Scientist: The target is a Bet v I/Major latex protein domain-containing protein from Asteraceae, possibly just one domain of it.

Its sequence is: MPLSGMLVKQVTIKSDGDVFHEILRSRPHHISEMSPDSIKGVDLHEGEWGVVGSVINVDFIHDGKAKVAKEVIEAIDEEKKLVCYKVIGGDILEAYKTFLLTVQVETKEEENLVTWTFHYEKLNDNVDDPNSLMDFCLAVTKDIEKHHL

The starting minibinder is: MEGMSSEELREREEELEEKIEELKEIRDELDDIEKFAKKTFEAMKERGLLSPEEAEELEERVNKFAFQTQKVIIKLINMIRILRKELKEVRERL

Predicted starting complex, target first:
């Protein structure tokens, strides 16, 4: 089993793509109101909301368990409506040596295409690919959509 | 930028625009190459063109390539952001 991995999944949303990007980039702490069964809270640990280099703590429910992740904004590309987070602490790193999450929104005709990309390295070959974390991100995406319809 | 004439500011503006466009082209090309490599590998695996050993080795190499490429893309995005900040400052003085 390869230790390095990449997952890409896409979903369309009918809600405003700029709003979705702004939420993921600059006000992720509002997600707990939109997806309360999944995201219990997001707190700013260092820096400023929506600034490259800022650090957030995310309290979330995954696989029926309360978990935490500490994430830093690695990059923001406003032209592509893209934000990249790197996991730097918490439960995800118990299975993965490195973990990057990139989310991008593209407006195509009358709908918006959200793309989630994971780039990761597993700690060992007993670690599965993070499909359940991807499903979690897609579910949160649909909850954000519903809140803005 | 203090002490720059309008002509010097316009020259700097043009220089920054050119640098930004060049970096954006590299960023987009690398993103395309990364996605193409992954898509091509998956198509080869789906079509049965690889032995199990070949598929495992190629997947690891493709994924390592994708990860390193994403690191470069991140750096390019951040370089573009810095240059755009300078460009905005130059334009405000024109």
């Amino acid at each position: 089993m390869p230790l390095s991995g990449m997952l890409v999944k896409q979903v369309t949303i009918k809600s405003d793509g700029d709003v979705f990007h702004e939420i993921l980039r600059s006000r992720p702490h509002h997600i707990s109101e939109m997806s309360p069964d999944s995201i219990k809270g997001v707190d700013l640990h260092e820096g400023e909301w929506g600034v490259v280099g800022s650090v957030i703590n995310v309290d979330f429910i995954h696989d029926g368990k309360a978990k935490v992740a500490k994430e830093v904004i690695e990059a923001i590309d406003e032209e592509k409506k893209l934000v990249c987070y790197k996991v730097i602490g918490g439960d995800i790193l118990e299975a993965y040596k490195t973990f990057l999450l990139t989310v991008q929104v593209e407006t195509k005709e009358e709908e918006n295409l959200v793309t989630w990309t994971f780039h990761y390295e597993k700690l060992n070959d007993n670690v599965d690919d993070p499909n359940s974390l991807m499903d979690f991100c897609l579910a949160v995406t649909k909850d954000i959509e519903k809140h803005h319809l | 930028m203090e002490g720059m004439s309008s002509e010097e500011l316009r020259e700097r503006e043009e220089e920054l625009e050119e640098k930004i466009e060049e970096l954006k082209e590299i960023r987009d090309e690398l993103d395309d190459i990364e996605k193409f490599a992954k898509k091509t590998f998956e198509a080869m695996k789906e079509r049965g063109l690889l032995s199990p050993e070949e598929a495992e080795e190629l997947e690891e190499r493709v994924n390592k390539f994708a990860f390193q490429t994403q690191k470069v893309i991140i750096k390019l995005i951040n370089m573009i952001r810095i240059l755009r900040k300078e460009l905005k400052e130059v334009r405000e003085r024109l």

Where do they meet?

Colleague: Two binder helices lie across the target's strands and adjoining loops. The site includes the target's N-terminal segment, M1 to M6, a strand surface around E74, C84 and H119, and a charged patch of D77, E79 and K80. All structures and binding outcomes here are computed predictions, not measurements.

Scientist: What happens with Q70M?

Colleague: Predicted binding is improved. On helix 2, glutamine hydrogen-bonds to target T102 and rests against target H119. Methionine keeps only the H119 contact, so a flexible, nonpolar side chain seems to suit this surface better than an amide. This mutant becomes the working design.

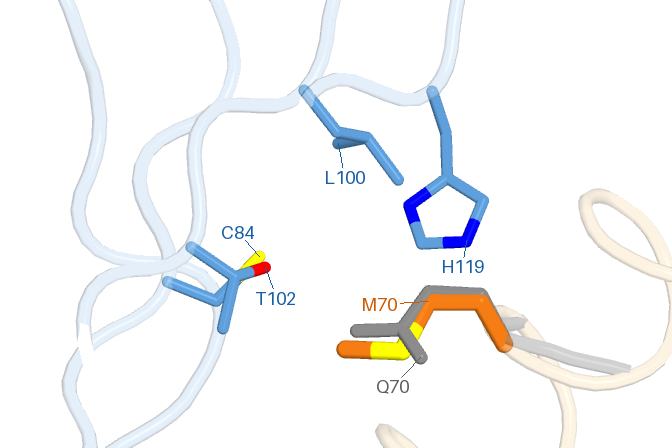
Q70M near target C84, L100, T102 and H119, with the old side chain gray, the new one orange and target residues blue. These views use one predicted model apiece and draw its polar contacts as dashes; only those that persist from model to model count as bonds in the text.

Scientist: What about E56D+I80M?

Colleague: Predicted affinity is about the same. Binder E56 lies against target M1 and P2 and hydrogen-bonds to the M1 backbone, while the shorter aspartate only grazes them. Binder position 80 has no lasting contact either way. Neither edit is kept.

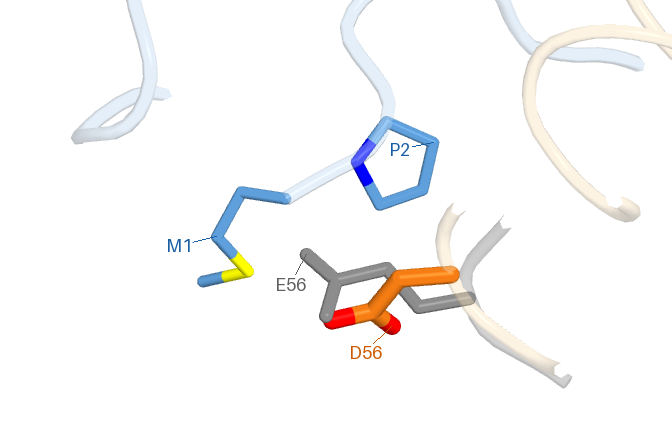
E56D beside target M1 and P2.

Scientist: And M70W?

Colleague: The modelled interaction gets much weaker. Tryptophan reaches target C84 and T102 as well as H119, but binder I74, a helical turn away, loses target A75 and C84. The rigid ring probably crowds its neighbour out.

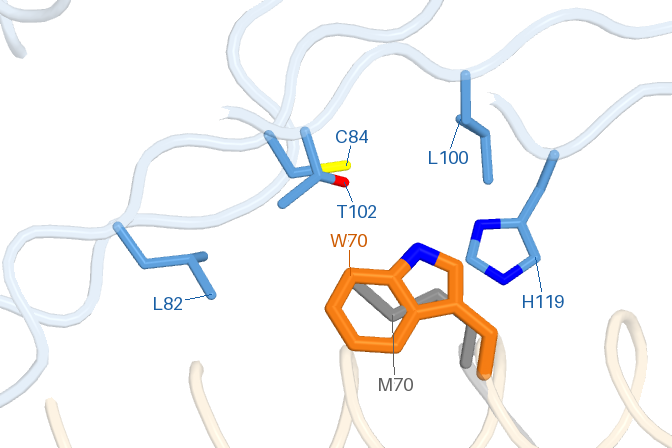
M70W among target L82, C84, L100, T102 and H119.

Scientist: How does M70Q+R84Y fare?

Colleague: It ranks lower. Glutamine regains its hydrogen bond to target T102. Further along helix 2, tyrosine replaces arginine's salt bridge to target E79 with a hydrogen bond and packing. Undoing the earlier gain could explain the drop, so tyrosine's own effect is unclear.

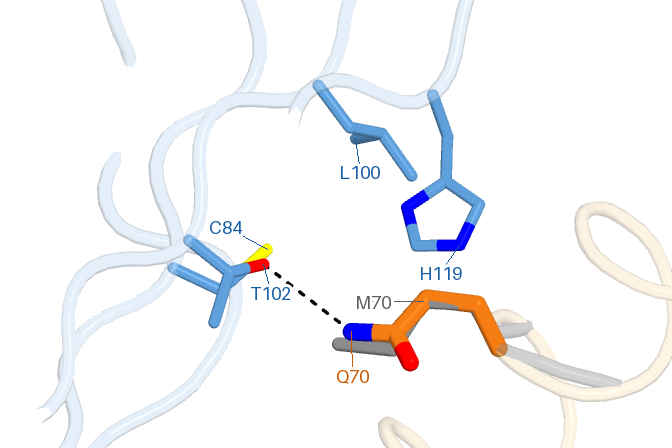
M70Q with target C84, L100, T102 and H119.

Scientist: What does R27Q+A66V do?

Colleague: It is predicted to weaken binding. On helix 1, glutamine turns the salt bridge with target D77 into a hydrogen bond, and loses both the packing against target K80 and the like charge beside it. On helix 2, valine settles against target M6, which alanine hardly reaches. The lost bridge may outweigh these gains, but the edits aren't separated.

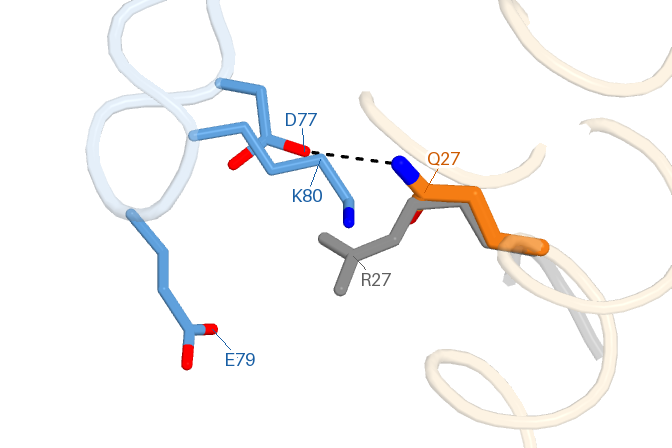
R27Q near target D77, E79 and K80.

Scientist: And D28Y+I74W?

Colleague: Predicted affinity falls sharply. This mutant can't be placed reliably on the target, so only the old contacts offer clues. Binder D28 pairs with target K80, and binder I74 nestles against target E74, A75 and C84. Losing the charge, overfilling that surface, or both could be responsible.

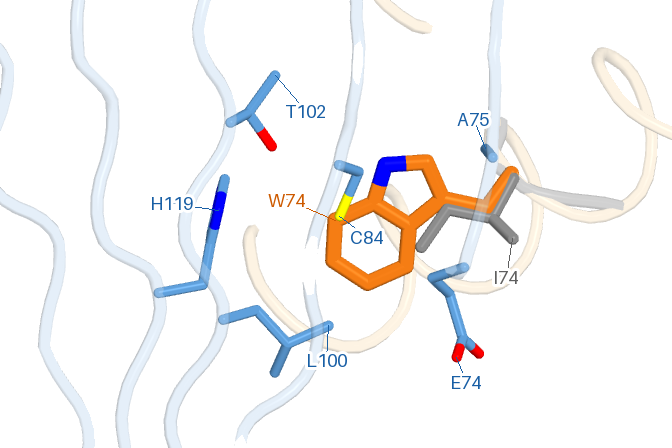
I74W with target E74, A75, C84, L100, T102 and H119.

Scientist: What comes of K35L?

Colleague: Predicted binding is reduced. Neither lysine in the working design nor leucine holds a steady target contact from this helix 1 position, and binder D31 even gains a salt bridge to target K80. The contacts don't explain this result.

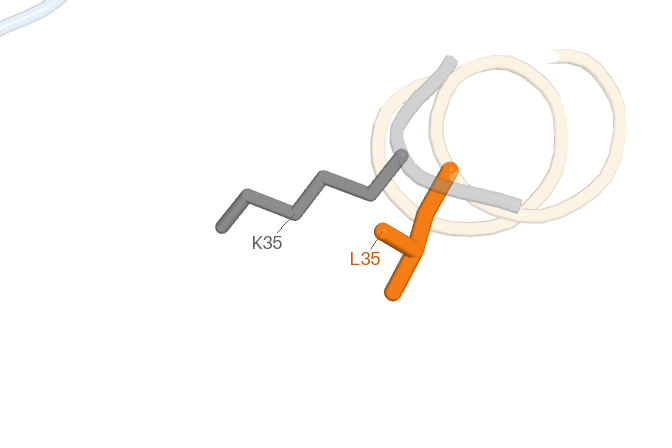
K35L, with no target residue close enough to draw.

Scientist: How about D28Q+K38L?

Colleague: The modelled interaction gets weaker. Glutamine offers target K80 a hydrogen bond instead of a salt bridge, while leucine touches target M6 as lysine does. Binder E34 also loses its hydrogen bond to target H119, and binder I74 loses target C84. Reduced charge attraction is plausible, though either edit could contribute.

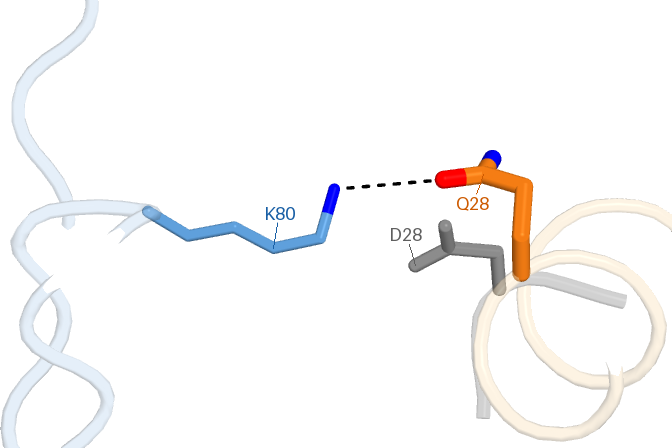
D28Q beside target K80.

Scientist: What happens with E60Y?

Colleague: Predicted affinity falls. On helix 2, glutamate leans on target P2 and hydrogen-bonds to the backbone of target L3 and S4. Tyrosine makes no stable contact, and binder E56 loses its bond to target M1. The ring seems unable to replace a carboxylate's hold on exposed backbone.

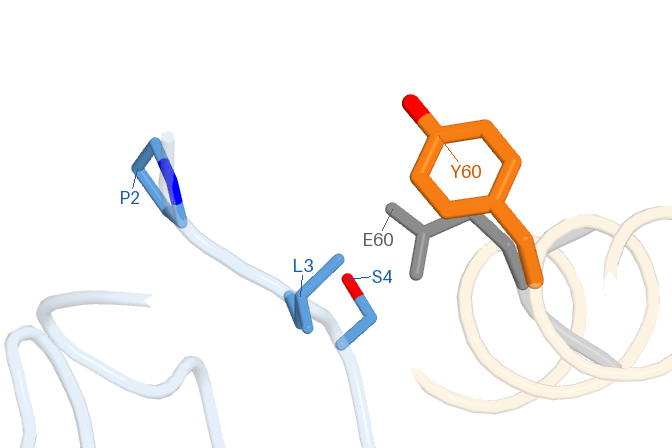
E60Y near target P2, L3 and S4.

Scientist: And E34Q?

Colleague: Predicted binding is essentially unchanged. This helix 1 residue stops touching target M6 but still hydrogen-bonds to target H119, which suggests its charge is dispensable. The working design keeps glutamate.

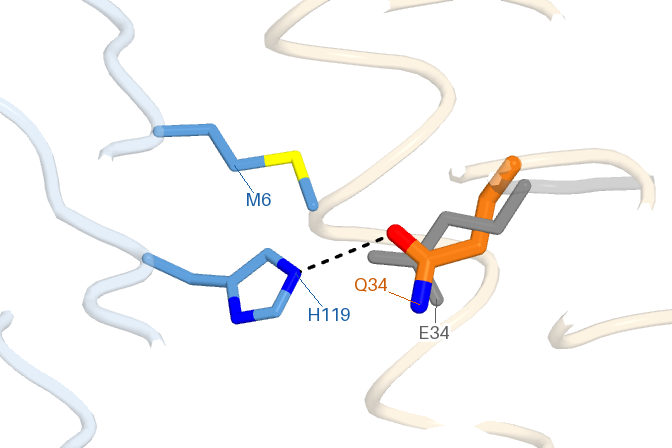
E34Q with target M6 and H119.

Scientist: How does K24H+N78W do?

Colleague: It ranks far lower. On helix 1, histidine trades the salt bridge with target E79 for a hydrogen bond and packing. On helix 2, tryptophan loses asparagine's hydrogen bond to the backbone of target E74 and finds no steady partner. Distant binder E60 loses its backbone bonds too, hinting at a wider shift that can't be assigned to either edit.

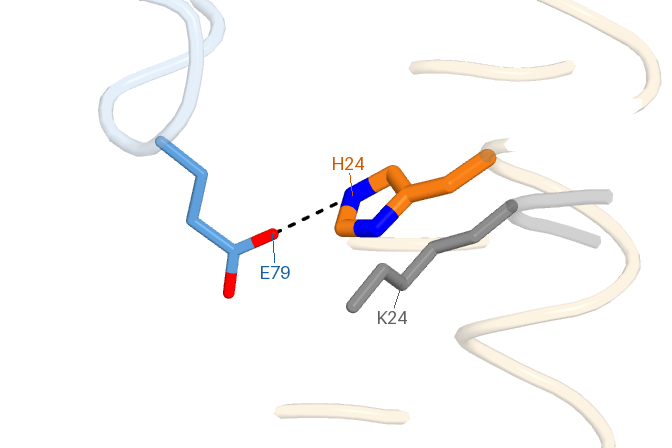
K24H beside target E79.

Scientist: What about E60P?

Colleague: This edit is predicted to weaken binding. Proline still touches target P2, but the bonds to the backbone of target L3 and S4 vanish, as does binder E56's bond to target M1. Proline may strain the helix, yet tyrosine loses the same bonds, making their loss a likely shared cause.

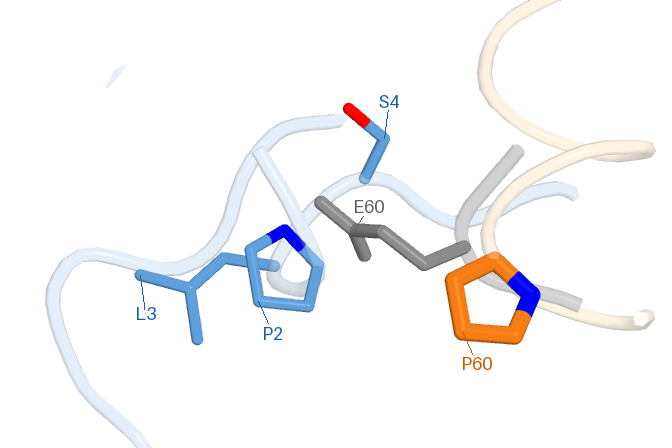
E60P near target P2, L3 and S4.

Scientist: And N78I?

Colleague: Predicted binding is greatly reduced, and no trustworthy bound arrangement emerges. Isoleucine's side chain can't hydrogen-bond to the backbone of target E74, which suggests that asparagine's bond is an anchor.

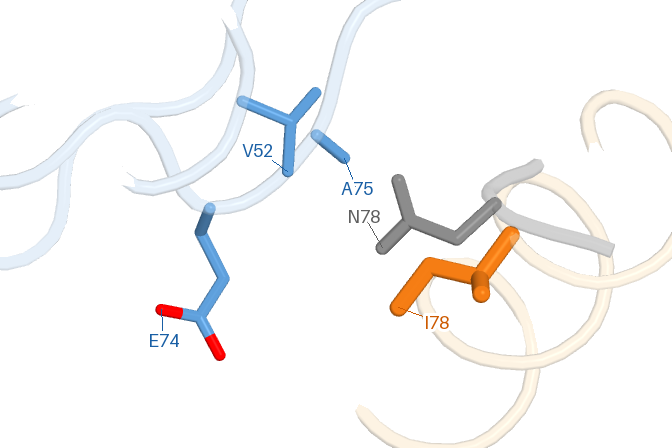
N78I with target V52, E74 and A75.

Scientist: What does N78Q do?

Colleague: Predicted affinity falls steeply, again with an uncertain placement. Glutamine keeps the amide but adds a methylene. Taken with isoleucine and tryptophan, this suggests the target backbone needs a hydrogen-bonding group at just asparagine's reach.

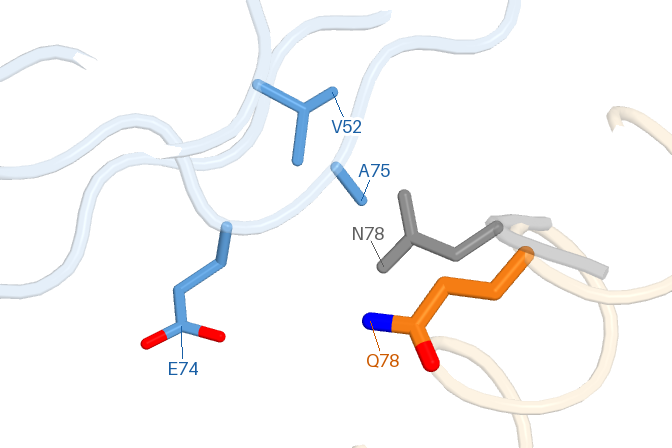
N78Q with target V52, E74 and A75.

Scientist: How about K38Y+E56H?

Colleague: That mutant ranks lower. Tyrosine extends the packing from target M6 to V8, but histidine only brushes target M1, losing glutamate's backbone bond and its contact with target P2. Binder E60 also loses its bonds to target L3 and S4. A looser hold on the target's N-terminus may be the cost.

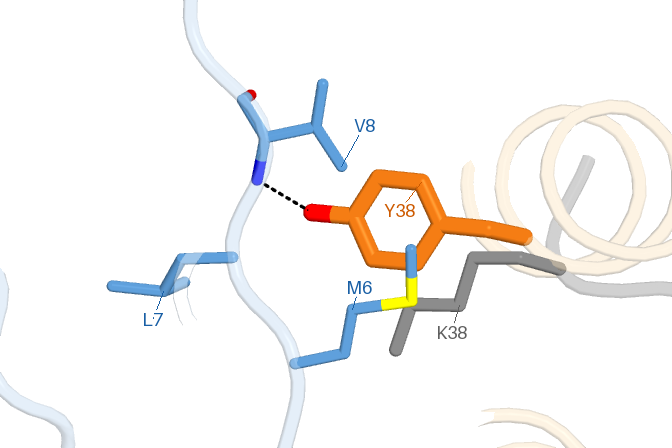
K38Y alongside target M6, L7 and V8.

Scientist: What comes of K64R+F67L?

Colleague: The modelled interaction stays about as strong. In the middle of helix 2, arginine forms a salt bridge with target E121, where lysine merely skims target S4. Leucine keeps target T98 and adds E121, but gives up phenylalanine's contacts with target L100, H119 and Y120. Gains and losses may cancel, and neither edit is carried forward.

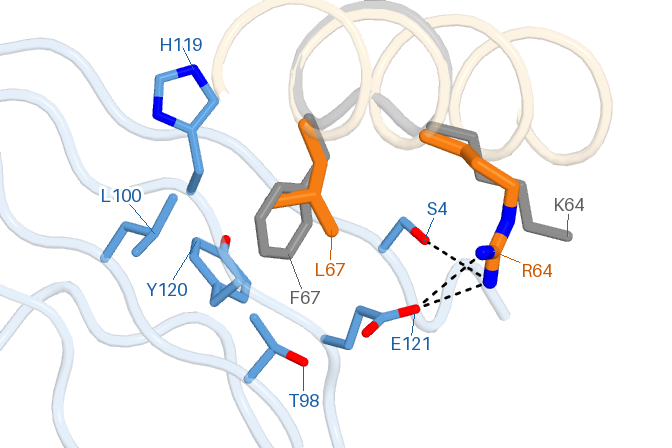
K64R+F67L among target S4, T98, L100, H119, Y120 and E121.

Scientist: And D31M+F67M?

Colleague: Predicted affinity rises. On helix 1, M31 lies against target K80, where aspartate has no steady contact. Binder M67 keeps target T98, H119 and Y120 but loses L100, and binder K38 gains a hydrogen bond to the backbone of target M6. Flexible methionines may fit both lysine's hydrocarbon stem and the strand surface, though neither edit can be credited alone. Both join the working design.

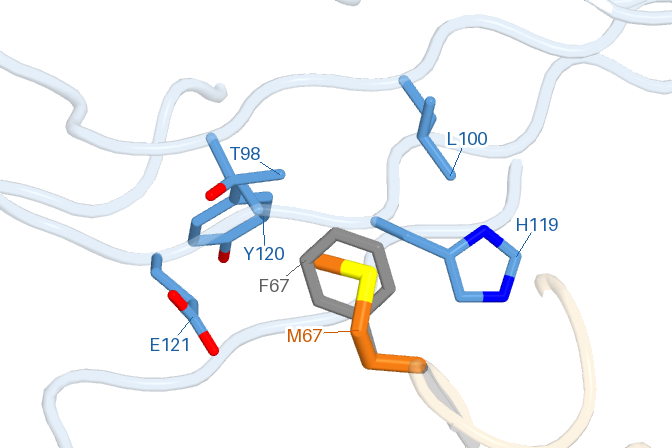
F67M among target T98, L100, H119, Y120 and E121.

Scientist: What happens with K38Y+E56D?

Colleague: Predicted binding is about unchanged. Tyrosine spreads along target M6, L7 and V8, with the backbone hydrogen bond moving from M6 to V8. Aspartate again scarcely reaches target M1 and P2. The broader packing brings no evident net benefit, so neither edit is kept.

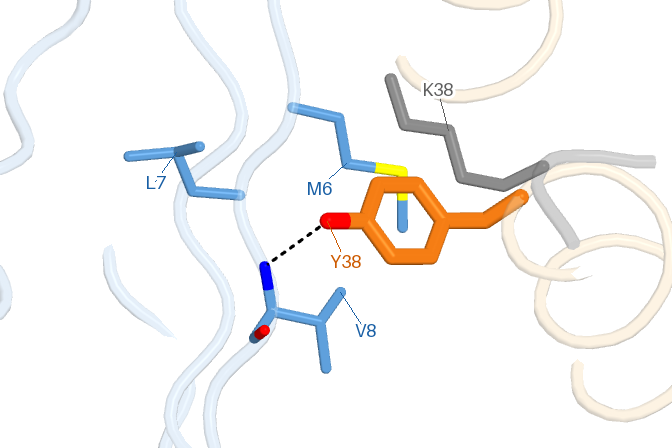
K38Y alongside target M6, L7 and V8.

Scientist: Which design is best overall?

Colleague: The one carrying D31M+F67M+Q70M, which ranks far higher than the start and has a confidently predicted interface.

Its sequence is: MEGMSSEELREREEELEEKIEELKEIRDELMDIEKFAKKTFEAMKERGLLSPEEAEELEERVNKFAMQTMKVIIKLINMIRILRKELKEVRERL

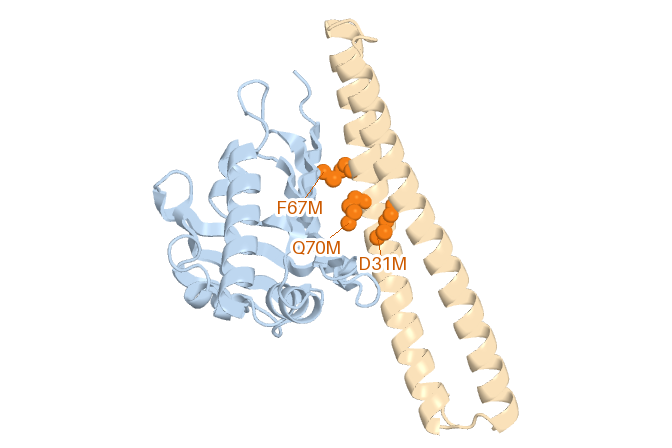
The final complex, with the target pale blue, the binder pale orange and side chains that differ from the start as orange spheres.

Scientist: So what does this target want from a binder?

Colleague: The predictions favor a nonpolar centre of moderate bulk: binder M67, M70 and I74 on the strand surface around target Y120, H119, C84 and A75. On either side, they favor polar groups that reach the target's backbone. The clearest is binder N78 at target E74, followed by binder E60 at target L3 and S4.

At the charged patch, they favor keeping complementary charges: binder K24, R27 and R84 facing target D77 and E79, and binder D28 facing target K80, with binder M31 alongside. That evidence is softer, because those positions change only in paired edits. Binder N63, I77 and R81 also make contacts but are untested, while glutamine at binder position 34 and aspartate at 56 appear tolerated.

The predictions argue against replacing binder N78, even with glutamine, against tyrosine or proline at binder position 60, and against leucine at 35. They also disfavor tryptophan at binder position 70, and possibly at 74, where a side chain that touches more of the target can cost its neighbours their fit.